Student: The target is Skp, a periplasmic chaperone for outer membrane proteins, here from Pontibacter. Its sequence is: MKKFLFIFLTGLLLASVSQAQKIGYIDSNFILSKIPDYNKVQQEMDKYAEAWQKEIEQQQQQVDQLKQDYKAEEVLLTEEMKRKRQAEIAKKETEMRDYQRKVFGYEGMMFRRRQELMRPIQDKVFEAVEKVSKAKRVDFMIDKSGELLLIYTNPVHDYTEYVLEELGLVSDRQNTTGSQPASGIVDDPNNLPEIDVGEQQEATPAPPAKGTKKKSNN
The starting minibinder, 89 residues long, is: SEAERKNKLKTKIYILLFEIRQIAMGKAKRMEAEGNPEDEELIKFLKELDEALFDFETEFTKKSGGMTEEELKEIIKILEELKEIVEKL

Here is the predicted structure of the unmutated complex.
């Protein structure tokens, strides 16, 4: 019966090479929220915003004072003097609006400052994601908090807790979801999630229509 | 104190306006670079939103000194909701 043994061994070999298309996901916003340096970036951005807010408010006060002075003196001014005062007010208003655009506008000073402060943090997270992806043999890691919208996320593919551990951070949760990828059960249906998701729906107990609302006291 | 609490709320409002504008214009610029004609109305909407938020910022600066804590918190709630909408566009 060498034919049956050959078929059986061939089947085992094919099963063993049909892995490699693992997809994982992370929640980068949750990861960032746990990094102490990220909180410092937020605090620094608050300070910059407050400083620029005060500058803009001071400029608004100057405009208001010019308008108030003009209103009080208007009846004593020639038409030429009225035009000069109105031009001064308009110029100051234009300068203030230009400053607002320079600071808070698209790719303005506030945007550039945030990018500078965030770059070292992003580099650390990318390095940790790379290390986790290699160690867990994940071929594609998707950021579920980014612009790539995911309709369904299976907790067995959530690597957020592993990335936190690599960064030396603690989580408020038990990290039970990430322990499943080592079993290899996910490897057997190696089709991409979009093709086999319907057949792999055994992991979609996401709408437990009843009985799950038991925890408000934690 | 009250003045310090109000100032923090005003700062939050400026930050939210900044964030929404970066998201809206970032999306509009990426869609323009892709050149898909189906995106033309959304690009126009995002650019109009950016200008409206700039105009709101100008008016807020004029009026915020007379606002109560409750009014400032309500603006924050509205802007947080707007940010979520824009993120999904």
How does this design sit on the target?

Tutor: Its first two helices make the contacts. On helix 1, the binder's Asn7, Thr11, Tyr14 and Ile15 lie along a target helix around Asp46, Ala49, Glu50 and Gln53. Further along, Phe18 meets the target's Phe104, Met110 and Phe111, Gln22 hydrogen-bonds to the backbone of a loop at Gly105 and Glu107, and Met25 and Lys29 rest against Tyr106. Arg30 forms a salt bridge with Glu147. On helix 2, Phe54 lies over Arg97, Gln100 and Arg101, while Thr61 and Lys62 reach Gln60. The structures and the binding outcomes alike are calculated, not measured, so only experiments could confirm them.

Student: Take helix 2 first. What does Glu57→Lys do?

Tutor: The mutant is much less likely to bind, by the model, so the baseline stays. Glu57 only grazes the target's Gln100 and Phe104, and the lysine has no reliable predicted placement. A likely reason is charge: this stretch of the target already carries Arg97 and Arg101, so another positive group is probably unwelcome.

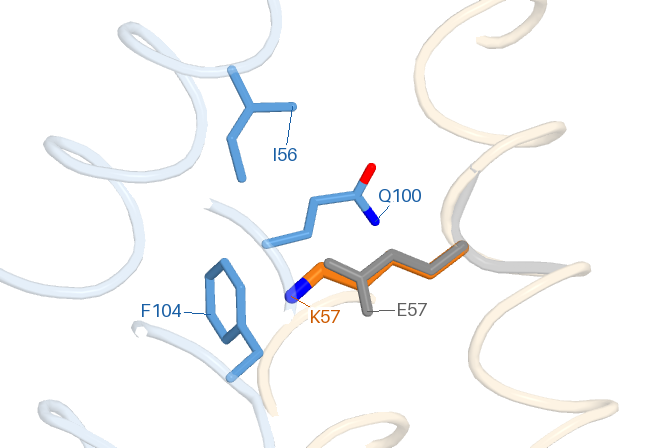
Glu57→Lys, with the old side chain gray, the new one orange and the target's Ile56, Gln100 and Phe104 blue. Only one of the repeated predictions is pictured each time, with dashes for its possible hydrogen bonds; a bond that most other predictions lack is treated as absent in the text.

Student: And Ile15→Met, on helix 1?

Tutor: By the model, this mutant is about as likely to bind as the baseline, which is kept. Isoleucine touches the target's Asp46 and Ala49; methionine touches Met45 and Ala49, in a slightly shifted pose. Both side chains are nonpolar, which may be why the exchange costs so little.

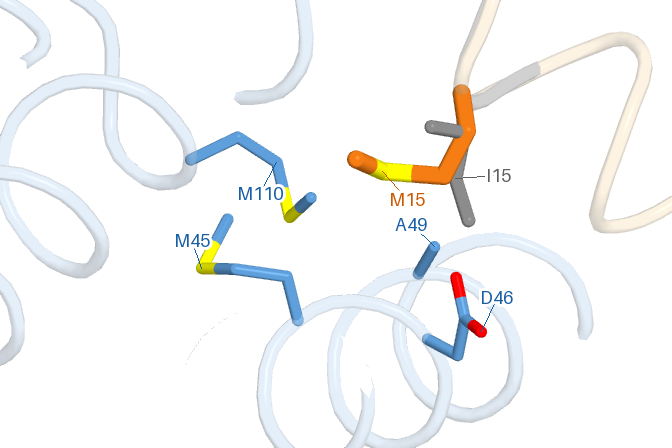
Ile15→Met beside the target's Met45, Asp46, Ala49 and Met110.

Student: What about Phe18→Met, which also swaps one nonpolar side chain for another?

Tutor: Little changes here too: the model rates it about as likely to bind, and the baseline stands. Phe18 touches the target's Phe104, Met110 and Phe111, and Met18 keeps the last two. The pose shifts, costing Asn7 its hydrogen bonds to Glu50 and Gln53, while the binder's Glu19 gains a salt bridge with Arg114. Those losses and gains may roughly cancel.

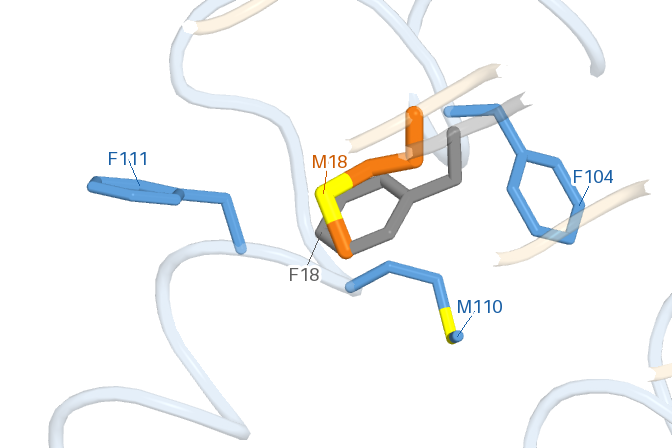
Phe18→Met beside the target's Phe104, Met110 and Phe111.

Student: Back on helix 2, how does Phe54→Asp fare?

Tutor: It is more likely to bind, by the model, and becomes the new baseline. Phe54 lies against the target's Arg97, Gln100 and Arg101. Asp54 instead forms salt bridges with both arginines and hydrogen-bonds to Gln100 through its side chain and its backbone. A negative charge probably suits this basic patch better than an aromatic ring does.

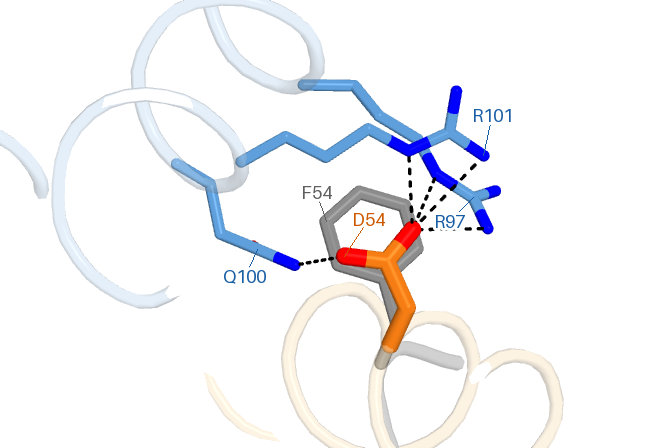
Phe54→Asp beside the target's Arg97, Gln100 and Arg101.

Student: With Asp54 in place, what does Phe18→Ile do?

Tutor: This mutant is much less likely to bind, by the model, and is dropped. Ile18 still touches the target's Phe104 and Met110 but loses Phe111, and nearby Gln22 loses its hydrogen bond to the backbone of Phe104. Isoleucine is smaller than phenylalanine, so it probably fills this greasy spot less well. Methionine, which kept Phe111, was tolerated in the starting design.

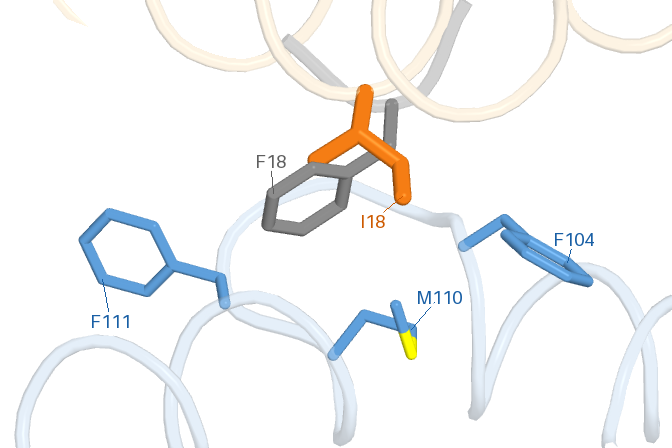
Phe18→Ile beside the target's Phe104, Met110 and Phe111.

Student: Met25→Phe puts a ring near the loop. Does the model like it?

Tutor: The model makes it less likely to bind, so the baseline holds. Met25 touches only the target's Tyr106, whereas Phe25 touches Tyr106, Glu107 and Phe111. Yet the pose shifts: Gln22 loses hydrogen bonds to the backbone of Phe104 and Glu107, and Lys29 loses Tyr106. The bulkier ring perhaps gains its contacts at its neighbors' expense.

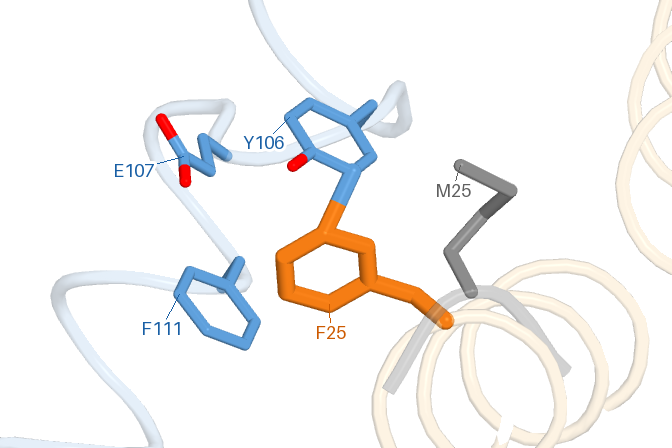
Met25→Phe beside the target's Tyr106, Glu107 and Phe111.

Student: Next is Thr11→Tyr, near the start of helix 1.

Tutor: Binding becomes much less likely, by the model, and the mutation is not kept. Thr11 sits against the target's Ala49 and Glu50 and hydrogen-bonds to Gln53 through both side chain and backbone. Tyr11 has no dependable modelled position. Tyrosine is far larger than threonine, so it may simply be too big here.

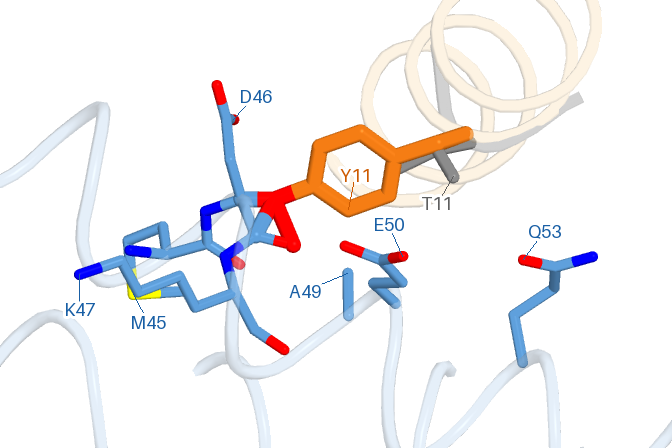
Thr11→Tyr beside the target's Met45, Asp46, Lys47, Ala49, Glu50 and Gln53.

Student: Now a double mutant: Gln22→Glu + Glu57→Asp.

Tutor: The pair is less likely to bind, by the model, and the baseline is unchanged. Gln22 hydrogen-bonds to the target's backbone at Phe104, Gly105 and Glu107; Glu22 loses those bonds and gains a salt bridge with Arg114. Asp57 gains hydrogen bonds to Gln100, but Asp54 loses its salt bridge with Arg97. Glutamine's neutral amide may suit the loop backbone better than a charged group, though the two mutations can't be judged separately.

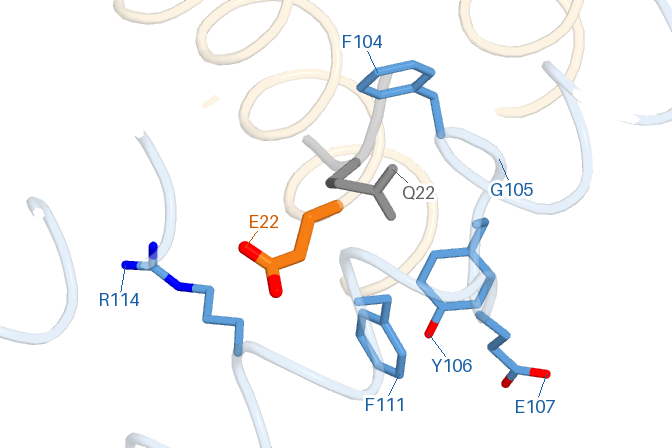
Gln22→Glu beside the target's Phe104, Gly105, Tyr106, Glu107, Phe111 and Arg114.

Student: Does position 54 need the charge? Try Asp54→Ser.

Tutor: The mutant is less likely to bind, by the model, so aspartate stays in the baseline. Ser54 loses the salt bridges with the target's Arg97 and Arg101 and the hydrogen bonds to Gln100, and is left just brushing Arg101. Thr61 picks up a hydrogen bond to Gln100, evidently not enough to compensate. Serine is polar but uncharged, so the negative charge itself probably matters.

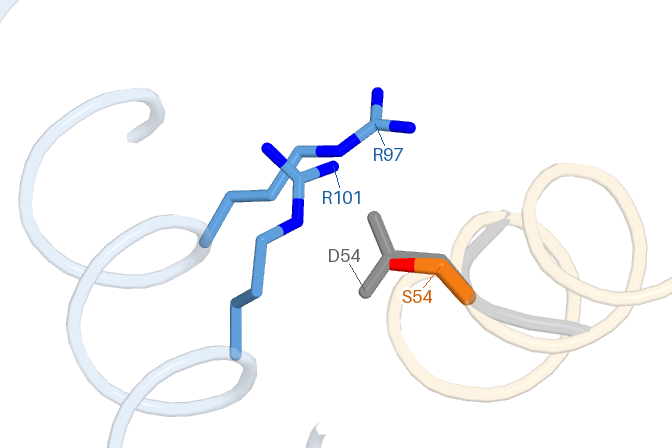
Asp54→Ser beside the target's Arg97 and Arg101.

Student: Another pair, then: Phe18→Tyr + Glu57→Arg.

Tutor: Together they make the binder much less likely to bind, by the model, and neither is carried forward. Tyr18 loses the target's Phe104 but hydrogen-bonds to the backbone of Phe111. Arg57 still touches Gln100 and Phe104 and hydrogen-bonds to Gln100, yet Asp54 loses its own hydrogen bonds to that glutamine. As with lysine at 57, added positive charge near the target's arginines is a plausible problem, but this pair alone can't assign the blame.

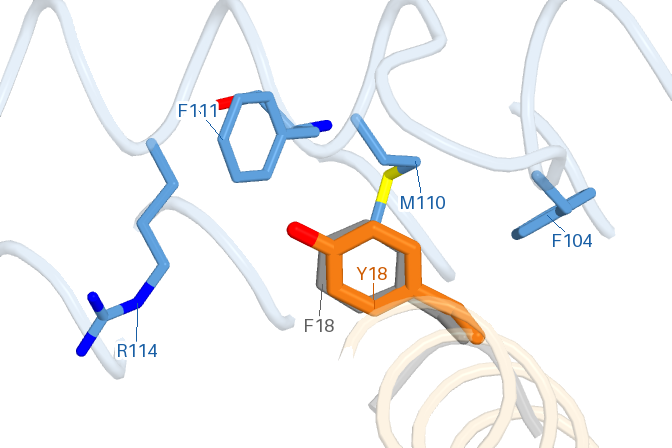
Phe18→Tyr beside the target's Phe104, Met110, Phe111 and Arg114.

Student: What if Gln22 is changed alone, as Gln22→His?

Tutor: It comes out less likely to bind, by the model, and the baseline keeps its glutamine. His22 retains contact with the target's Phe111 but loses Tyr106 and all the hydrogen bonds to the loop backbone. Histidine's ring is apparently a poor stand-in for glutamine's flexible amide.

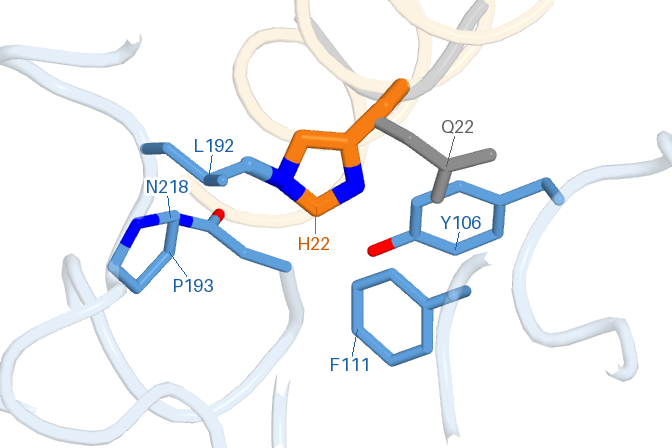
Gln22→His beside the target's Tyr106, Phe111, Leu192, Pro193 and Asn218.

Student: And Gly26→Leu, which adds a side chain where there is none?

Tutor: Less likely to bind, by the model, so glycine remains. Residue 26 only skims the target's Tyr106 before and after, so its own contacts explain little. The pose shifts, though: Phe18 loses Phe104, and Gln22 loses its hydrogen bond to that residue's backbone. The added bulk may be what disturbs the fit.

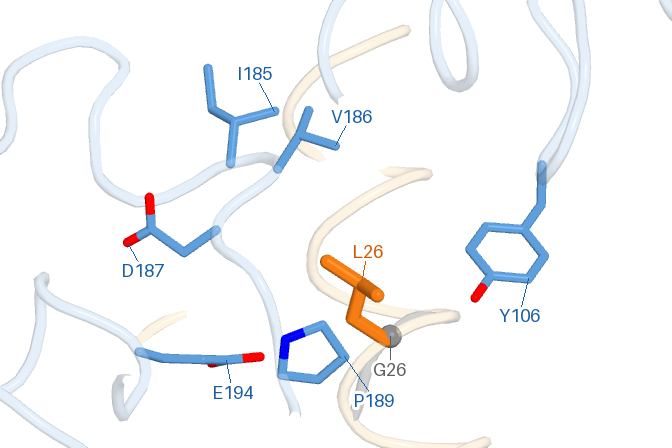
Gly26→Leu beside the target's Tyr106, Ile185, Val186, Asp187, Pro189 and Glu194.

Student: Next, Arg21→Met + Glu57→Met, which removes a charge from each helix.

Tutor: This double mutant is much more likely to bind, by the model, and becomes the new baseline. Arg21 hardly meets the target, while Met21 rests against Phe104. Met57 touches Gln100 and Phe104, just as the glutamate did. Elsewhere, Ile15 gains Met110 and Asp50 gains a salt bridge with Arg101, while the binder's Lys10 loses one with the target's own Glu57. Nonpolar methionines probably suit Phe104, but the gain belongs to the pair, with no way to divide it.

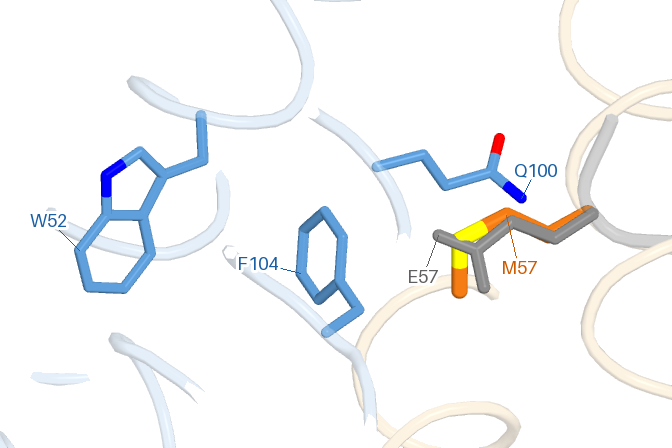
Glu57→Met beside the target's Trp52, Gln100 and Phe104.

Student: Does Phe18→Tyr behave differently by itself on this new baseline?

Tutor: It is about as likely to bind as the baseline, by the model, and is not adopted. Tyr18 keeps the target's Phe104, Met110 and Phe111 and adds a hydrogen bond to the backbone of Phe111. Tyrosine preserves the aromatic ring, which probably explains the tolerance. It also hints that Arg57 did the harm in the earlier pair, though the baseline was different then.

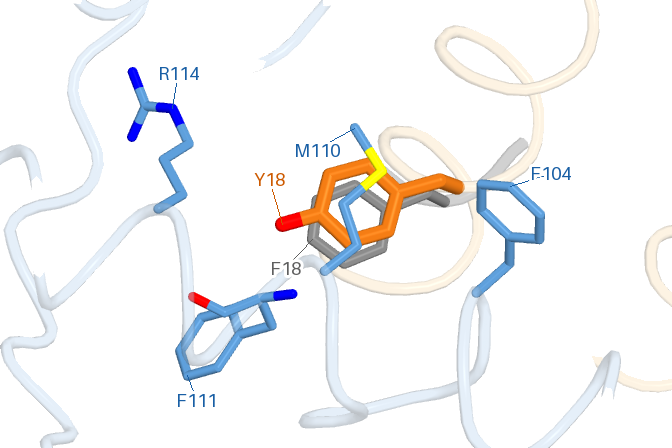
Phe18→Tyr on the newer baseline, beside the target's Phe104, Met110, Phe111 and Arg114.

Student: How about Phe18→Val + Asp54→Ala?

Tutor: Much less likely to bind, by the model; the baseline stands. Val18 loses the target's Phe111, and Ala54 loses the salt bridge with Arg97 and its side chain's hydrogen bond to Gln100, keeping only the backbone one. Met21 also loses Phe104. A smaller side chain at 18 and a missing charge at 54 could each hurt, and the pair doesn't show which hurts more.

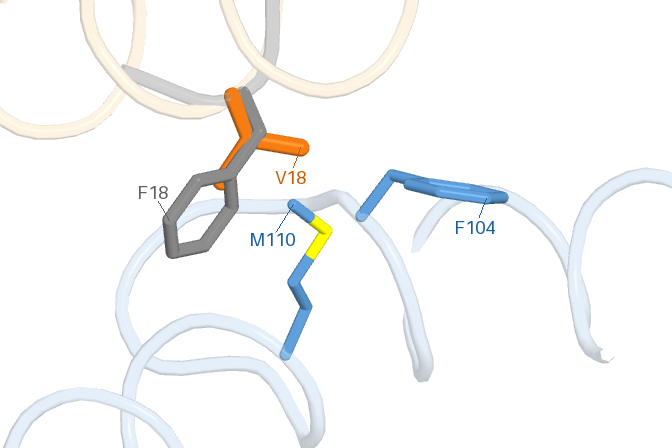
Phe18→Val beside the target's Phe104 and Met110.

Student: If negative charge suits the arginines, what does Thr58→Glu do?

Tutor: It leaves the mutant much less likely to bind, by the model, and threonine is retained. Thr58 touches the target's Arg97 and hydrogen-bonds to Gln100. Glu58 gains a salt bridge with Arg97 but loses that hydrogen bond, and Asp54 loses both of its own to Gln100. One new salt bridge probably doesn't repay the disrupted polar contacts.

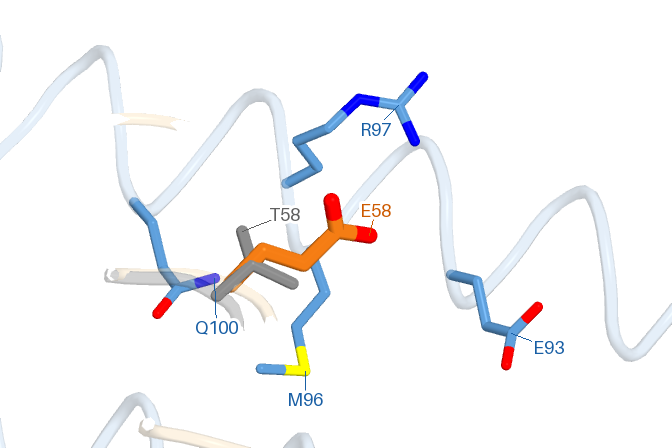
Thr58→Glu beside the target's Glu93, Met96, Arg97 and Gln100.

Student: Where does that leave the design?

Tutor: The baseline is now the best of the whole series, and the model makes it much more likely to bind than the start. It carries Arg21→Met, Phe54→Asp and Glu57→Met: SEAERKNKLKTKIYILLFEIMQIAMGKAKRMEAEGNPEDEELIKFLKELDEALDDFMTEFTKKSGGMTEEELKEIIKILEELKEIVEKL

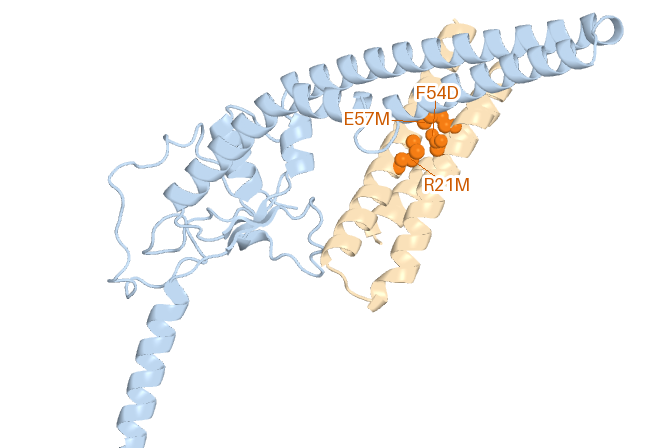
The whole final complex, with the target pale blue, the binder pale orange and the side chains that differ from the start shown as orange spheres.

Student: So what does this target want from a binder?

Tutor: The predictions favor three kinds of contact. First, a greasy one around the target's Phe104, Met110 and Phe111. Position 18 favors phenylalanine or tyrosine there, and methionine was tolerated in the starting design; isoleucine is strongly disfavored, and valine fared badly within a pair. Methionines at 21 and 57 help as a pair. Position 15 accepts isoleucine or methionine.

Second, negative charge facing Arg97 and Arg101. Aspartate at 54 is favored over phenylalanine and serine, but placement matters, since glutamate at 58 does harm. Lysine at 57 is strongly disfavored, and arginine there is suspect.

Third, well-fitted polar contacts. Glutamine at 22 suits the loop backbone; histidine is worse, and glutamate did poorly in a pair. Threonine at 11 suits the helix near Gln53, where tyrosine does not, and threonine at 58 serves Gln100. Extra bulk is best avoided at 25 and 26, where phenylalanine and leucine respectively lower the predicted binding. Asn7, Tyr14 and Arg30 also make contacts in the model, but no mutation tests them, so their importance remains open.